Designing a minibinder for ribosomal protein bL25

The target, bacterial large ribosomal subunit protein bL25: MDIIKLNAQPRQETGKGAARSLRRAGRIPAVLYGANIESRPLSVSIQELERMFNNPQYTRGLINLAVEDSGNRRQTVMIKEFQRDPVKDHYLHIDFYEIKMDQKISVMVPVTTTGTSNGVEEGGILQIIRRELEVYCLPANIPEQIEIDITSLEMGDSVHVSEVPLPENVEIPYEVDFTILTVVSPKMEETEEEVLEEEGLEEGAEGEGEETESGDEAEE

The starting binder, 94 residues long: GKKYEILYESENLFGFRVKRENLKELLKEFAEEAKEEGEESDVFIYPDGSSLAYDFYLYDPEEDDPEEYLDEETIDEVYKEFEDPDEFNVVIQR

In silico complex, binder last:
């Protein structure tokens, strides 16, 4: 789990023409901002960015941004927004946001499950209601994911936010103990009731239809 | 009395608040630990309340030279770069 270095260059020109010129040169436009600084236009190498994304140590999203080969100076940031053209598979724009390592931040962390639910093995369906949870912690304590062991869940069981196992020094702030995931039964009774209802409509249609339904209305 | 305050300890990131006069000693202590274990170690030094770091290696096992990564010039650059702060936040990465 590492803070990853990424090189950036300041840029003076902005706009569509400058952005297209950067992309032709193998760079993507970026902006750096924070709570107490004005936005600063930058560019980053597409190749270097792809290398960072493929780095297995890039797990918490912590980046030390080296602007214009500034020697040993680095701006600690996270990616706030990353824009990509899904049709052309082109990188469009990156927003970097400054972070302070000694201040807690709120971040969305993906939820994953471990094990195989007893209820799912019996034919239940795992329904994940919240795929991400907002955590509040120091940047160094950001978990890669929130793992929930579902092995003991039976059909009809749920996991609520209060039951989520959290690493030390990580909080999930909540006011309502909402559901994260549940194991629901397939609608077997509803399917049987649906069949019986169709047969009951035939029987009800015979009862009512002998008097009213099929011959009576001729609706369909 | 302690010479530094522990802010956090995670799997491979260790955060400290340290007074200026104790910075060199803290860095030497962790550099010696990294050397003893043969493990690569980086350091990021922030003035208090900053997101701007000064970073360098405490120990790099890939270097063949027995270099001292904590020379006086590097420490002086940290003091100069951040206008001589009284305290630092130090993050050690392993």
């Amino acid at each position: 789990m590492d803070i990853i270095k990424l090189n950036a260059q300041p840029r003076q020109e902005t706009g569509k023409g400058a952005a297209r010129s950067l992309r032709r040169a193998g760079r993507i436009p970026a902006v750096l901002y924070g709570a107490n600084i004005e936005s600063r236009p930058l560019s980053v190498s597409i190749q270097e960015l792809e290398r960072m994304f493929n780095n297995p140590q890039y797990t918490r999203g912590l980046i030390n941004l080296a602007v214009e080969d500034s020697g040993n100076r680095r701006q600690t940031v996270m990616i706030k927004e990353f824009q990509r053209d899904p049709v052309k598979d082109h990188y469009l724009h990156i927003d970097f946001y400054e972070i302070k390592m000694d201040q807690k931040i709120s971040v969305m962390v993906p939820v994953t499950t471990t094990g195989t639910s007893n209820g799912v093995e019996e034919g239940g369906i795992l329904q994940i209601i919240r795929r991400e949870l907002e955590v509040y912690c120091l940047p160094a304590n950001i978990p890669e994911q929130i793992e929930i062991d579902i092995t003991s869940l039976e059909m009809g069981d749920s996991v609520h936010v209060s039951e989520v196992p959290l690493p030390e020094n990580v909080e999930i702030p909540y006011e309502v103990d909402f559901t994260i995931l549940t194991v629901v039964s397939p609608k077997m009774e509803e399917t049987e009731e649906e069949v019986l209802e169709e047969e009951g409509l035939e029987e009800g249609a015979e009862g009512e239809g002998e008097e009213t339904e099929s011959g009576d209305e001729a609706e369909e | 009395g302690k010479k530094y305050e522990i802010l956090y300890e995670s799997e491979n990131l260790f955060g400290f608040r340290v007074k200026r006069e104790n910075l060199k000693e803290l860095l030497k202590e962790f550099a010696e630990e990294a050397k003893e274990e043969g493990e690569e170690s980086d350091v990021f030094i922030y003035p208090d309340g900053s997101s701007l770091a000064y970073d360098f290696y405490l120990y790099d096992p890939e270097e063949d030279d027995p270099e001292e990564y904590l020379d006086e010039e590097t420490i002086d650059e940290v003091y100069k770069e951040f206008e001589d702060p009284d305290e630092f936040n130090v993050v050690i990465q392993r």

The binder's fourth strand pairs with the target's N72–T76 stretch. Around it lie the target's nonpolar I3, M101, L138 and A140 and charged R73, R74, E98 and D102. All structures and binding effects here are model predictions, not experimental findings. Each trial mutates the best binder so far, called the incumbent.

Trial 1. Problem: Binder A53, in the fourth strand, forms a backbone hydrogen bond with target R74. What does A53D do? Solution: It brings a large predicted loss, with no reliable binding pose. The paired strands may leave little room for a bigger, charged side chain.

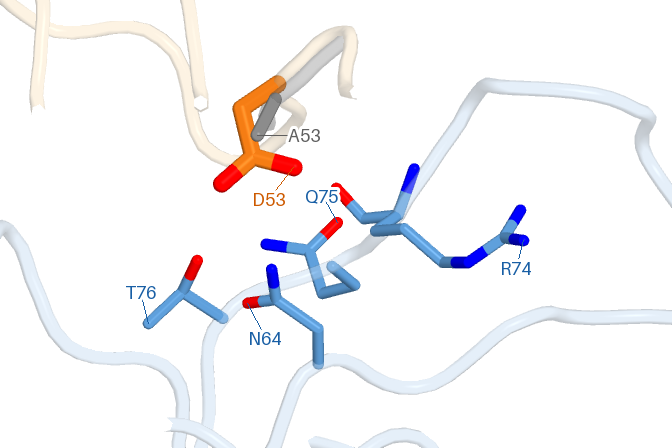
A53D overlaid on the incumbent's pose near target N64 and R74–T76, with the old side chain gray, the new one orange and target residues blue. Only one of the repeated predictions is pictured each time, with dashes for its possible hydrogen bonds; a bond that most other predictions lack is treated as absent in the text.

Trial 2. Problem: Binder E81, in the second helix, lies against target R73 and forms a salt bridge with it. How does E81F fare? Solution: The result is a predicted gain, and this variant becomes the incumbent. F81 still rests against R73. An aromatic face may suit this arginine better than a solvent-exposed charge pair does.

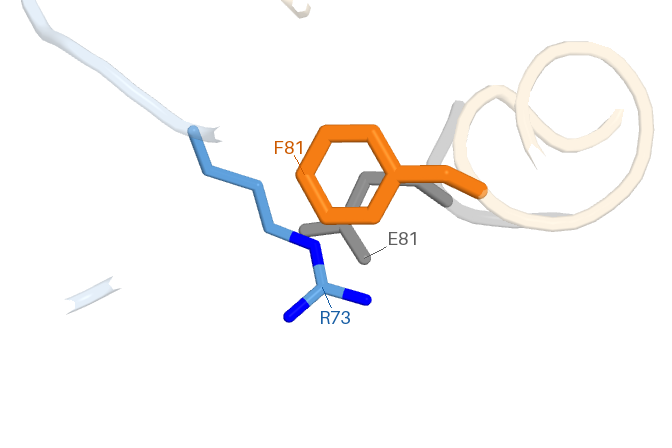
E81F beside target R73.

Trial 3. Problem: Binder Y46, in the third strand, hydrogen-bonds to target T76 and touches both T76 and M101. What follows from Y46F? Solution: A loss is predicted. F46 keeps only M101, and binder R17 loses its salt bridge to target D102. The hydroxyl probably helps seat the ring in this design.

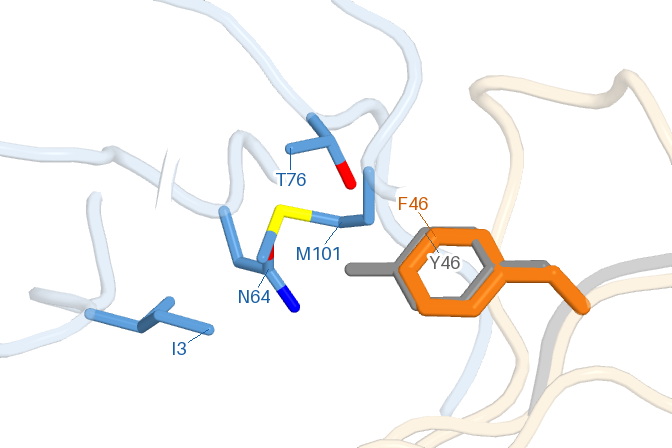
Y46F among target I3, N64, T76 and M101.

Trial 4. Problem: Binder loop residue S10 only grazes target A140 and N141. What is the effect of S10E? Solution: The predicted loss is large, and the binder has no dependable placement. The serine's faint contacts do not explain this.

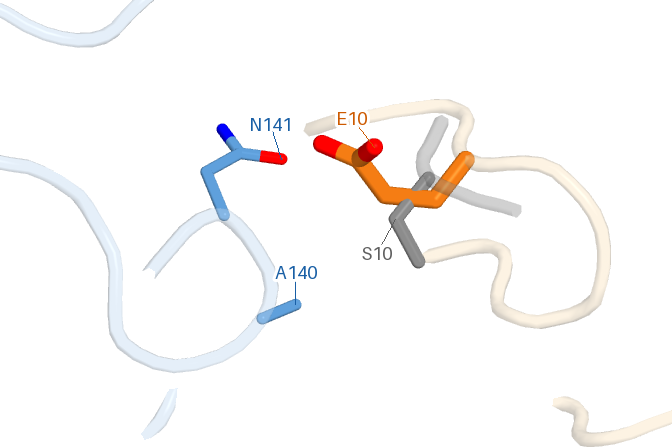
S10E overlaid on the incumbent's pose near target A140 and N141.

Trial 5. Problem: Binder D55, in the fourth strand, forms salt bridges with target K5 and R74 and backbone hydrogen bonds with N72. What happens with D55W? Solution: A large predicted loss follows, with no trustworthy pose. This incumbent may depend on the charge pairs, which tryptophan cannot make.

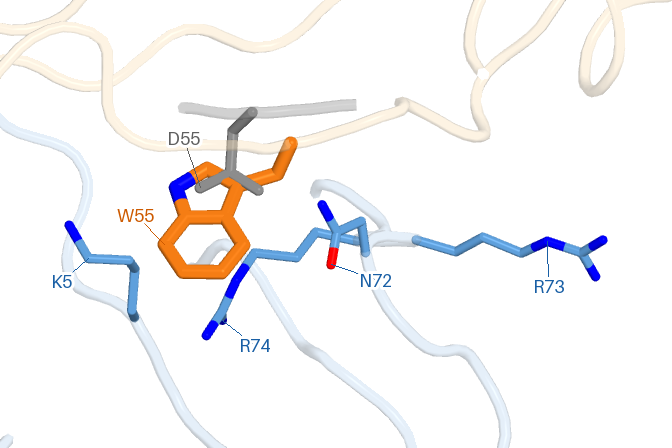
D55W with target K5 and N72–R74.

Trial 6. Problem: Binder S10 grazes target A140 and N141, loop residue D48 sits near the like-charged target D102, and fourth-strand L52 brushes target R74 and Q75. How do S10E, D48V and L52E fare together? Solution: They give a predicted gain, and all three carry forward. E10 forms a salt bridge with target R60, hydrogen-bonds to N141 and rests on A140. V48 and E52 make only light contact. The new charge pair and relief of repulsion near D102 may both help, but no mutation can be credited separately, and S10E alone gave a large predicted loss.

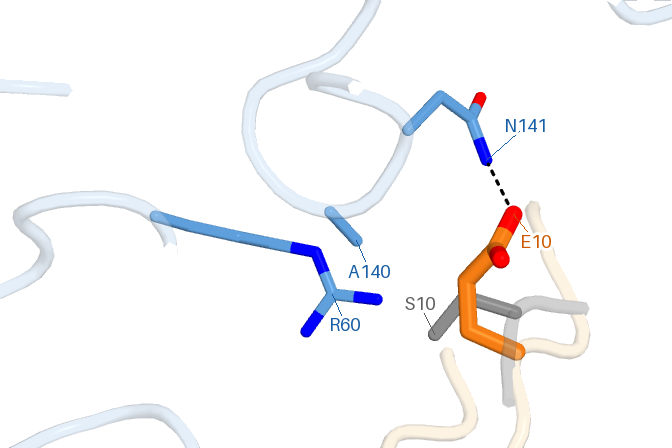
S10E with target R60, A140 and N141.

Trial 7. Problem: Binder F44, in the third strand, sits against target I3. What does F44D do? Solution: It causes a large predicted loss, leaving the pose uncertain. A short, charged side chain is probably a poor cover for this nonpolar spot.

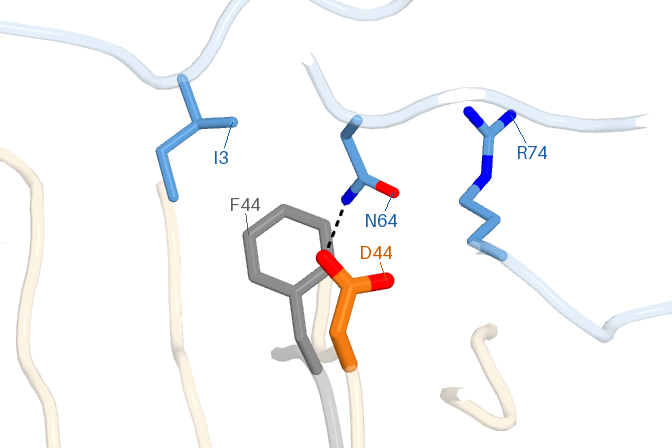
F44D near target I3, N64 and R74.

Trial 8. Problem: Binder D55 now pairs its backbone with target N72 and lies against R74, its only salt-bridge partner. How does D55W fare on this incumbent? Solution: This time a gain is predicted, and the mutation is kept. W55 preserves the backbone pairing and lies along R74, while binder E52 settles against target R73. The broad ring plausibly suits arginine, and with no K5 bridge to give up, the exchange may cost less than in trial 5.

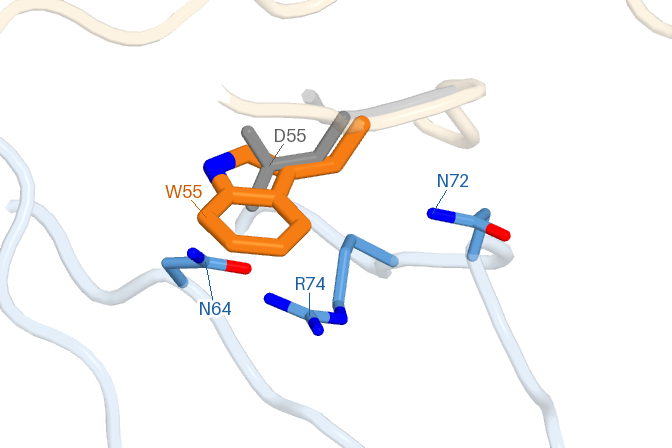
D55W with target N64, N72 and R74.

Trial 9. Problem: Binder Y46 hydrogen-bonds to target T76 and touches T76 and M101, while the binder's helical K28 and D76 make no lasting target contact. What comes of K28E, Y46F and D76E together? Solution: Predicted binding is essentially unchanged, so the incumbent stays. F46 loses the hydrogen bond but touches both T76 and M101, and the helical positions remain out of contact. Keeping T76 covered may explain the difference from trial 3, though the accompanying mutations blur the comparison.

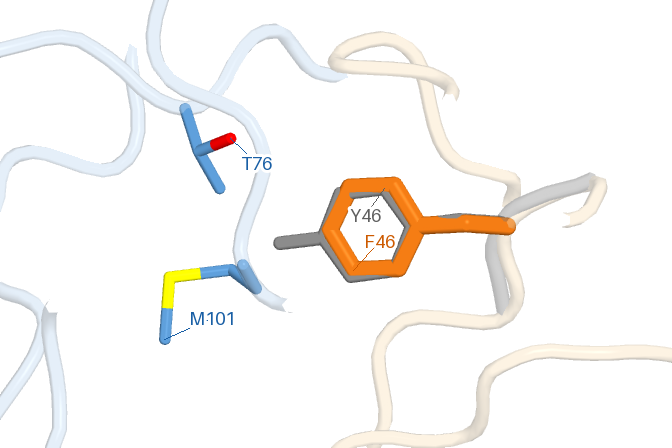
Y46F beside target T76 and M101.

Trial 10. Problem: Binder loop residue E40 touches target M1. What is the effect of E40K? Solution: There is no appreciable predicted change, and E40 stays. K40 also touches M1, suggesting that this contact is indifferent to the sign of the charge.

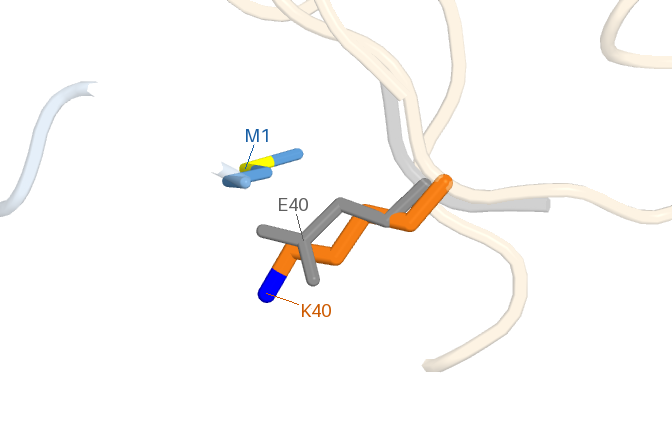
E40K beside target M1.

Trial 11. Problem: Binder F14, in the second strand, has no persistent target contact. What follows from F14Y? Solution: The prediction holds about level, and the incumbent stands. Y14 makes no persistent contact either, so its hydroxyl apparently finds no target partner.

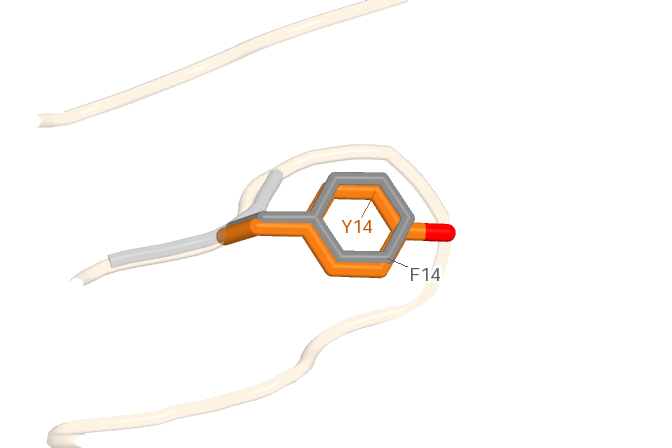
F14Y, with no target residue near enough to draw.

Trial 12. Problem: Binder Y8, in the first strand, covers target L138 and A140. Binder E52 touches and forms a salt bridge with target R73, and A53 pairs with the R74 backbone. How do Y8L, E52Q and A53Y fare together? Solution: The set produces a large predicted loss and no credible pose. Reduced nonpolar cover, a lost charge pair or crowding at position 53 could each be responsible.

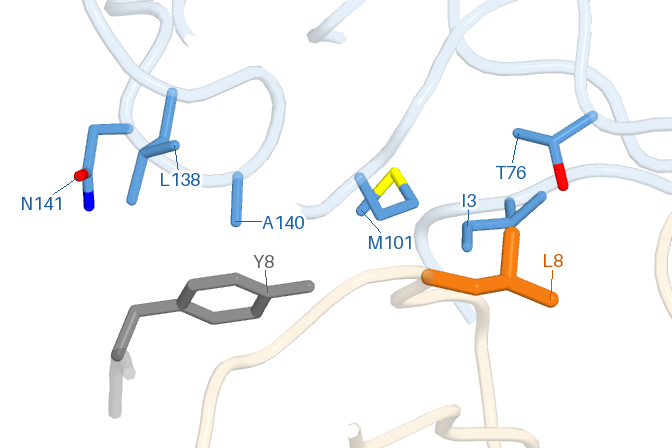
Y8L overlaid on the incumbent's pose near target M101, L138, A140 and N141.

Trial 13. Problem: Binder F44 touches target I3 and N64, A53 pairs with the target's R74 backbone, and fifth-strand V91 touches target M101. What do F44N, A53H and V91M do together? Solution: A large loss is predicted. H53 keeps the pairing, touches target R74 and Q75, and hydrogen-bonds to T76, while M91 reaches I3 as well as M101. However, N44 leaves I3, and binder Y46 loses its hydrogen bond to T76. Removing the ring at 44 or enlarging 53 may outweigh the added contacts, but neither is isolated here.

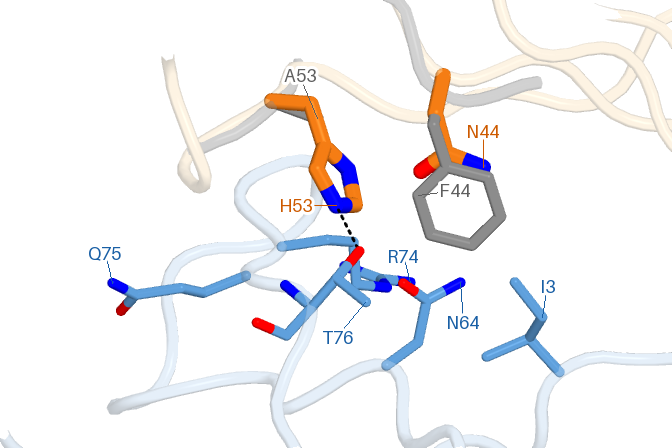
A53H and F44N among target I3, N64 and R74–T76.

Trial 14. Problem: Binder K28, in the first helix, has no regular contact with the target. What happens with K28E alone? Solution: Neither a gain nor a loss is predicted, and K28 stays. E28 is also out of contact, which probably explains why its charge matters little.

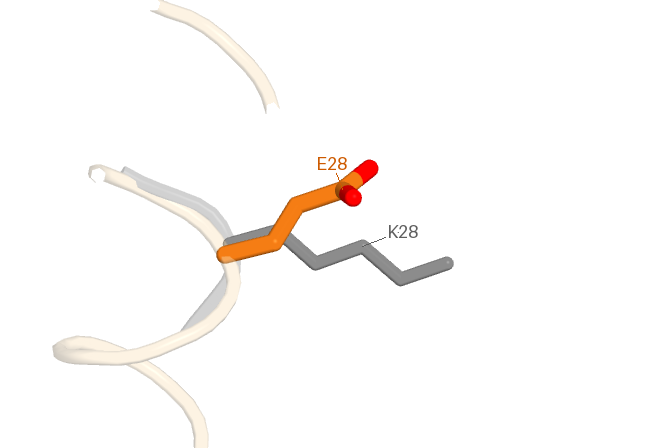
K28E, with no target residue near enough to draw.

Trial 15. Problem: Binder loop residue S51 hydrogen-bonds to target Q75, T76 and E98 and touches E98 and I99. How does S51H fare? Solution: The outcome is a predicted loss. H51 lies against target E98, I99 and K100 but makes none of the hydrogen bonds, even those through the backbone. The larger ring probably displaces a loop that serine holds close.

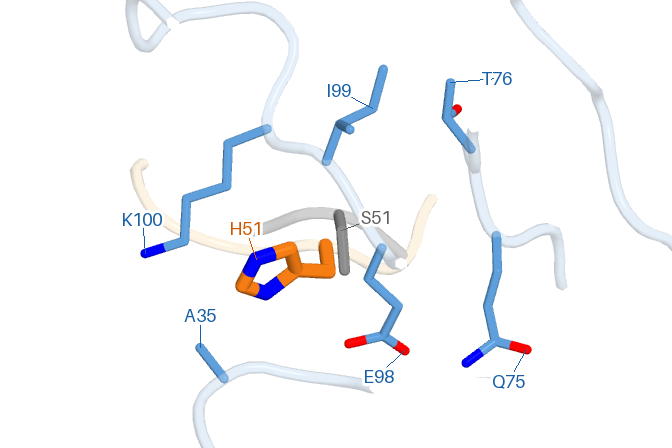
S51H among target Q75, T76 and E98–K100.

Trial 16. Problem: Binder I6, in the first strand, makes no sustained target contact. What does I6V do? Solution: Predicted binding stays about the same, as might be expected when V6 is also out of contact. The incumbent remains.

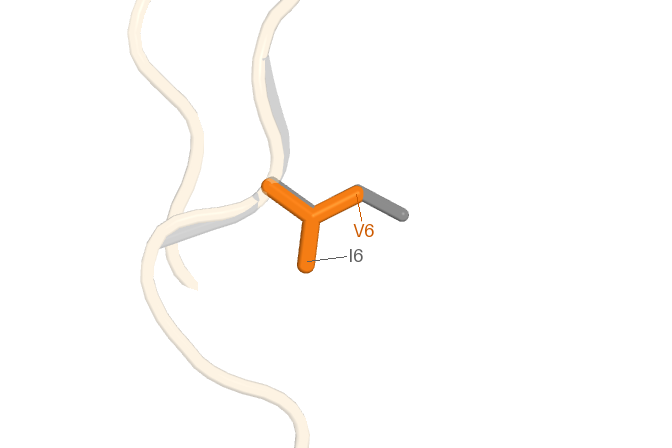
I6V, with no target residue near enough to draw.

The best design comes from trial 8 and carries S10E, D48V, L52E, D55W and E81F. It shows a large predicted gain over the start, and its interface is modelled with confidence.

Its sequence: GKKYEILYEEENLFGFRVKRENLKELLKEFAEEAKEEGEESDVFIYPVGSSEAYWFYLYDPEEDDPEEYLDEETIDEVYKFFEDPDEFNVVIQR

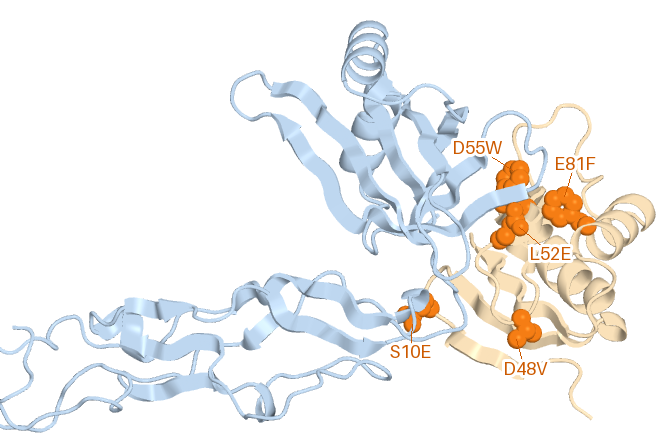
The final complex, with the target pale blue, the binder pale orange and side chains that differ from the start as orange spheres.

The predictions favor a binder whose positions 51–55 pair closely with target N72–T76, with a small hydrogen-bonding serine at 51 and alanine at 53. They favor aromatic rings beside the target's arginines: F81 on R73 and, once the trial 6 mutations are present, W55 on R74. Nonpolar cover comes from binder F44 on target I3, Y46 and V91 on M101, and Y8 on L138 and A140. Tyrosine is the safer choice at 46, although its hydroxyl is not always needed.

Around this core, the favored design pairs binder E10 with target R60, E52 with R73 and R17 with D102, and leaves position 48 uncharged. The choices at 10, 48 and 52 are supported only as a set. The predictions argue against short polar residues at 44 and larger side chains at 51 or 53, while the substitutions tried at 6, 14, 28 and 40 matter little. Because S10E and D55W each appear in both a predicted loss and a predicted gain, a mutation is best judged in the design that will carry it.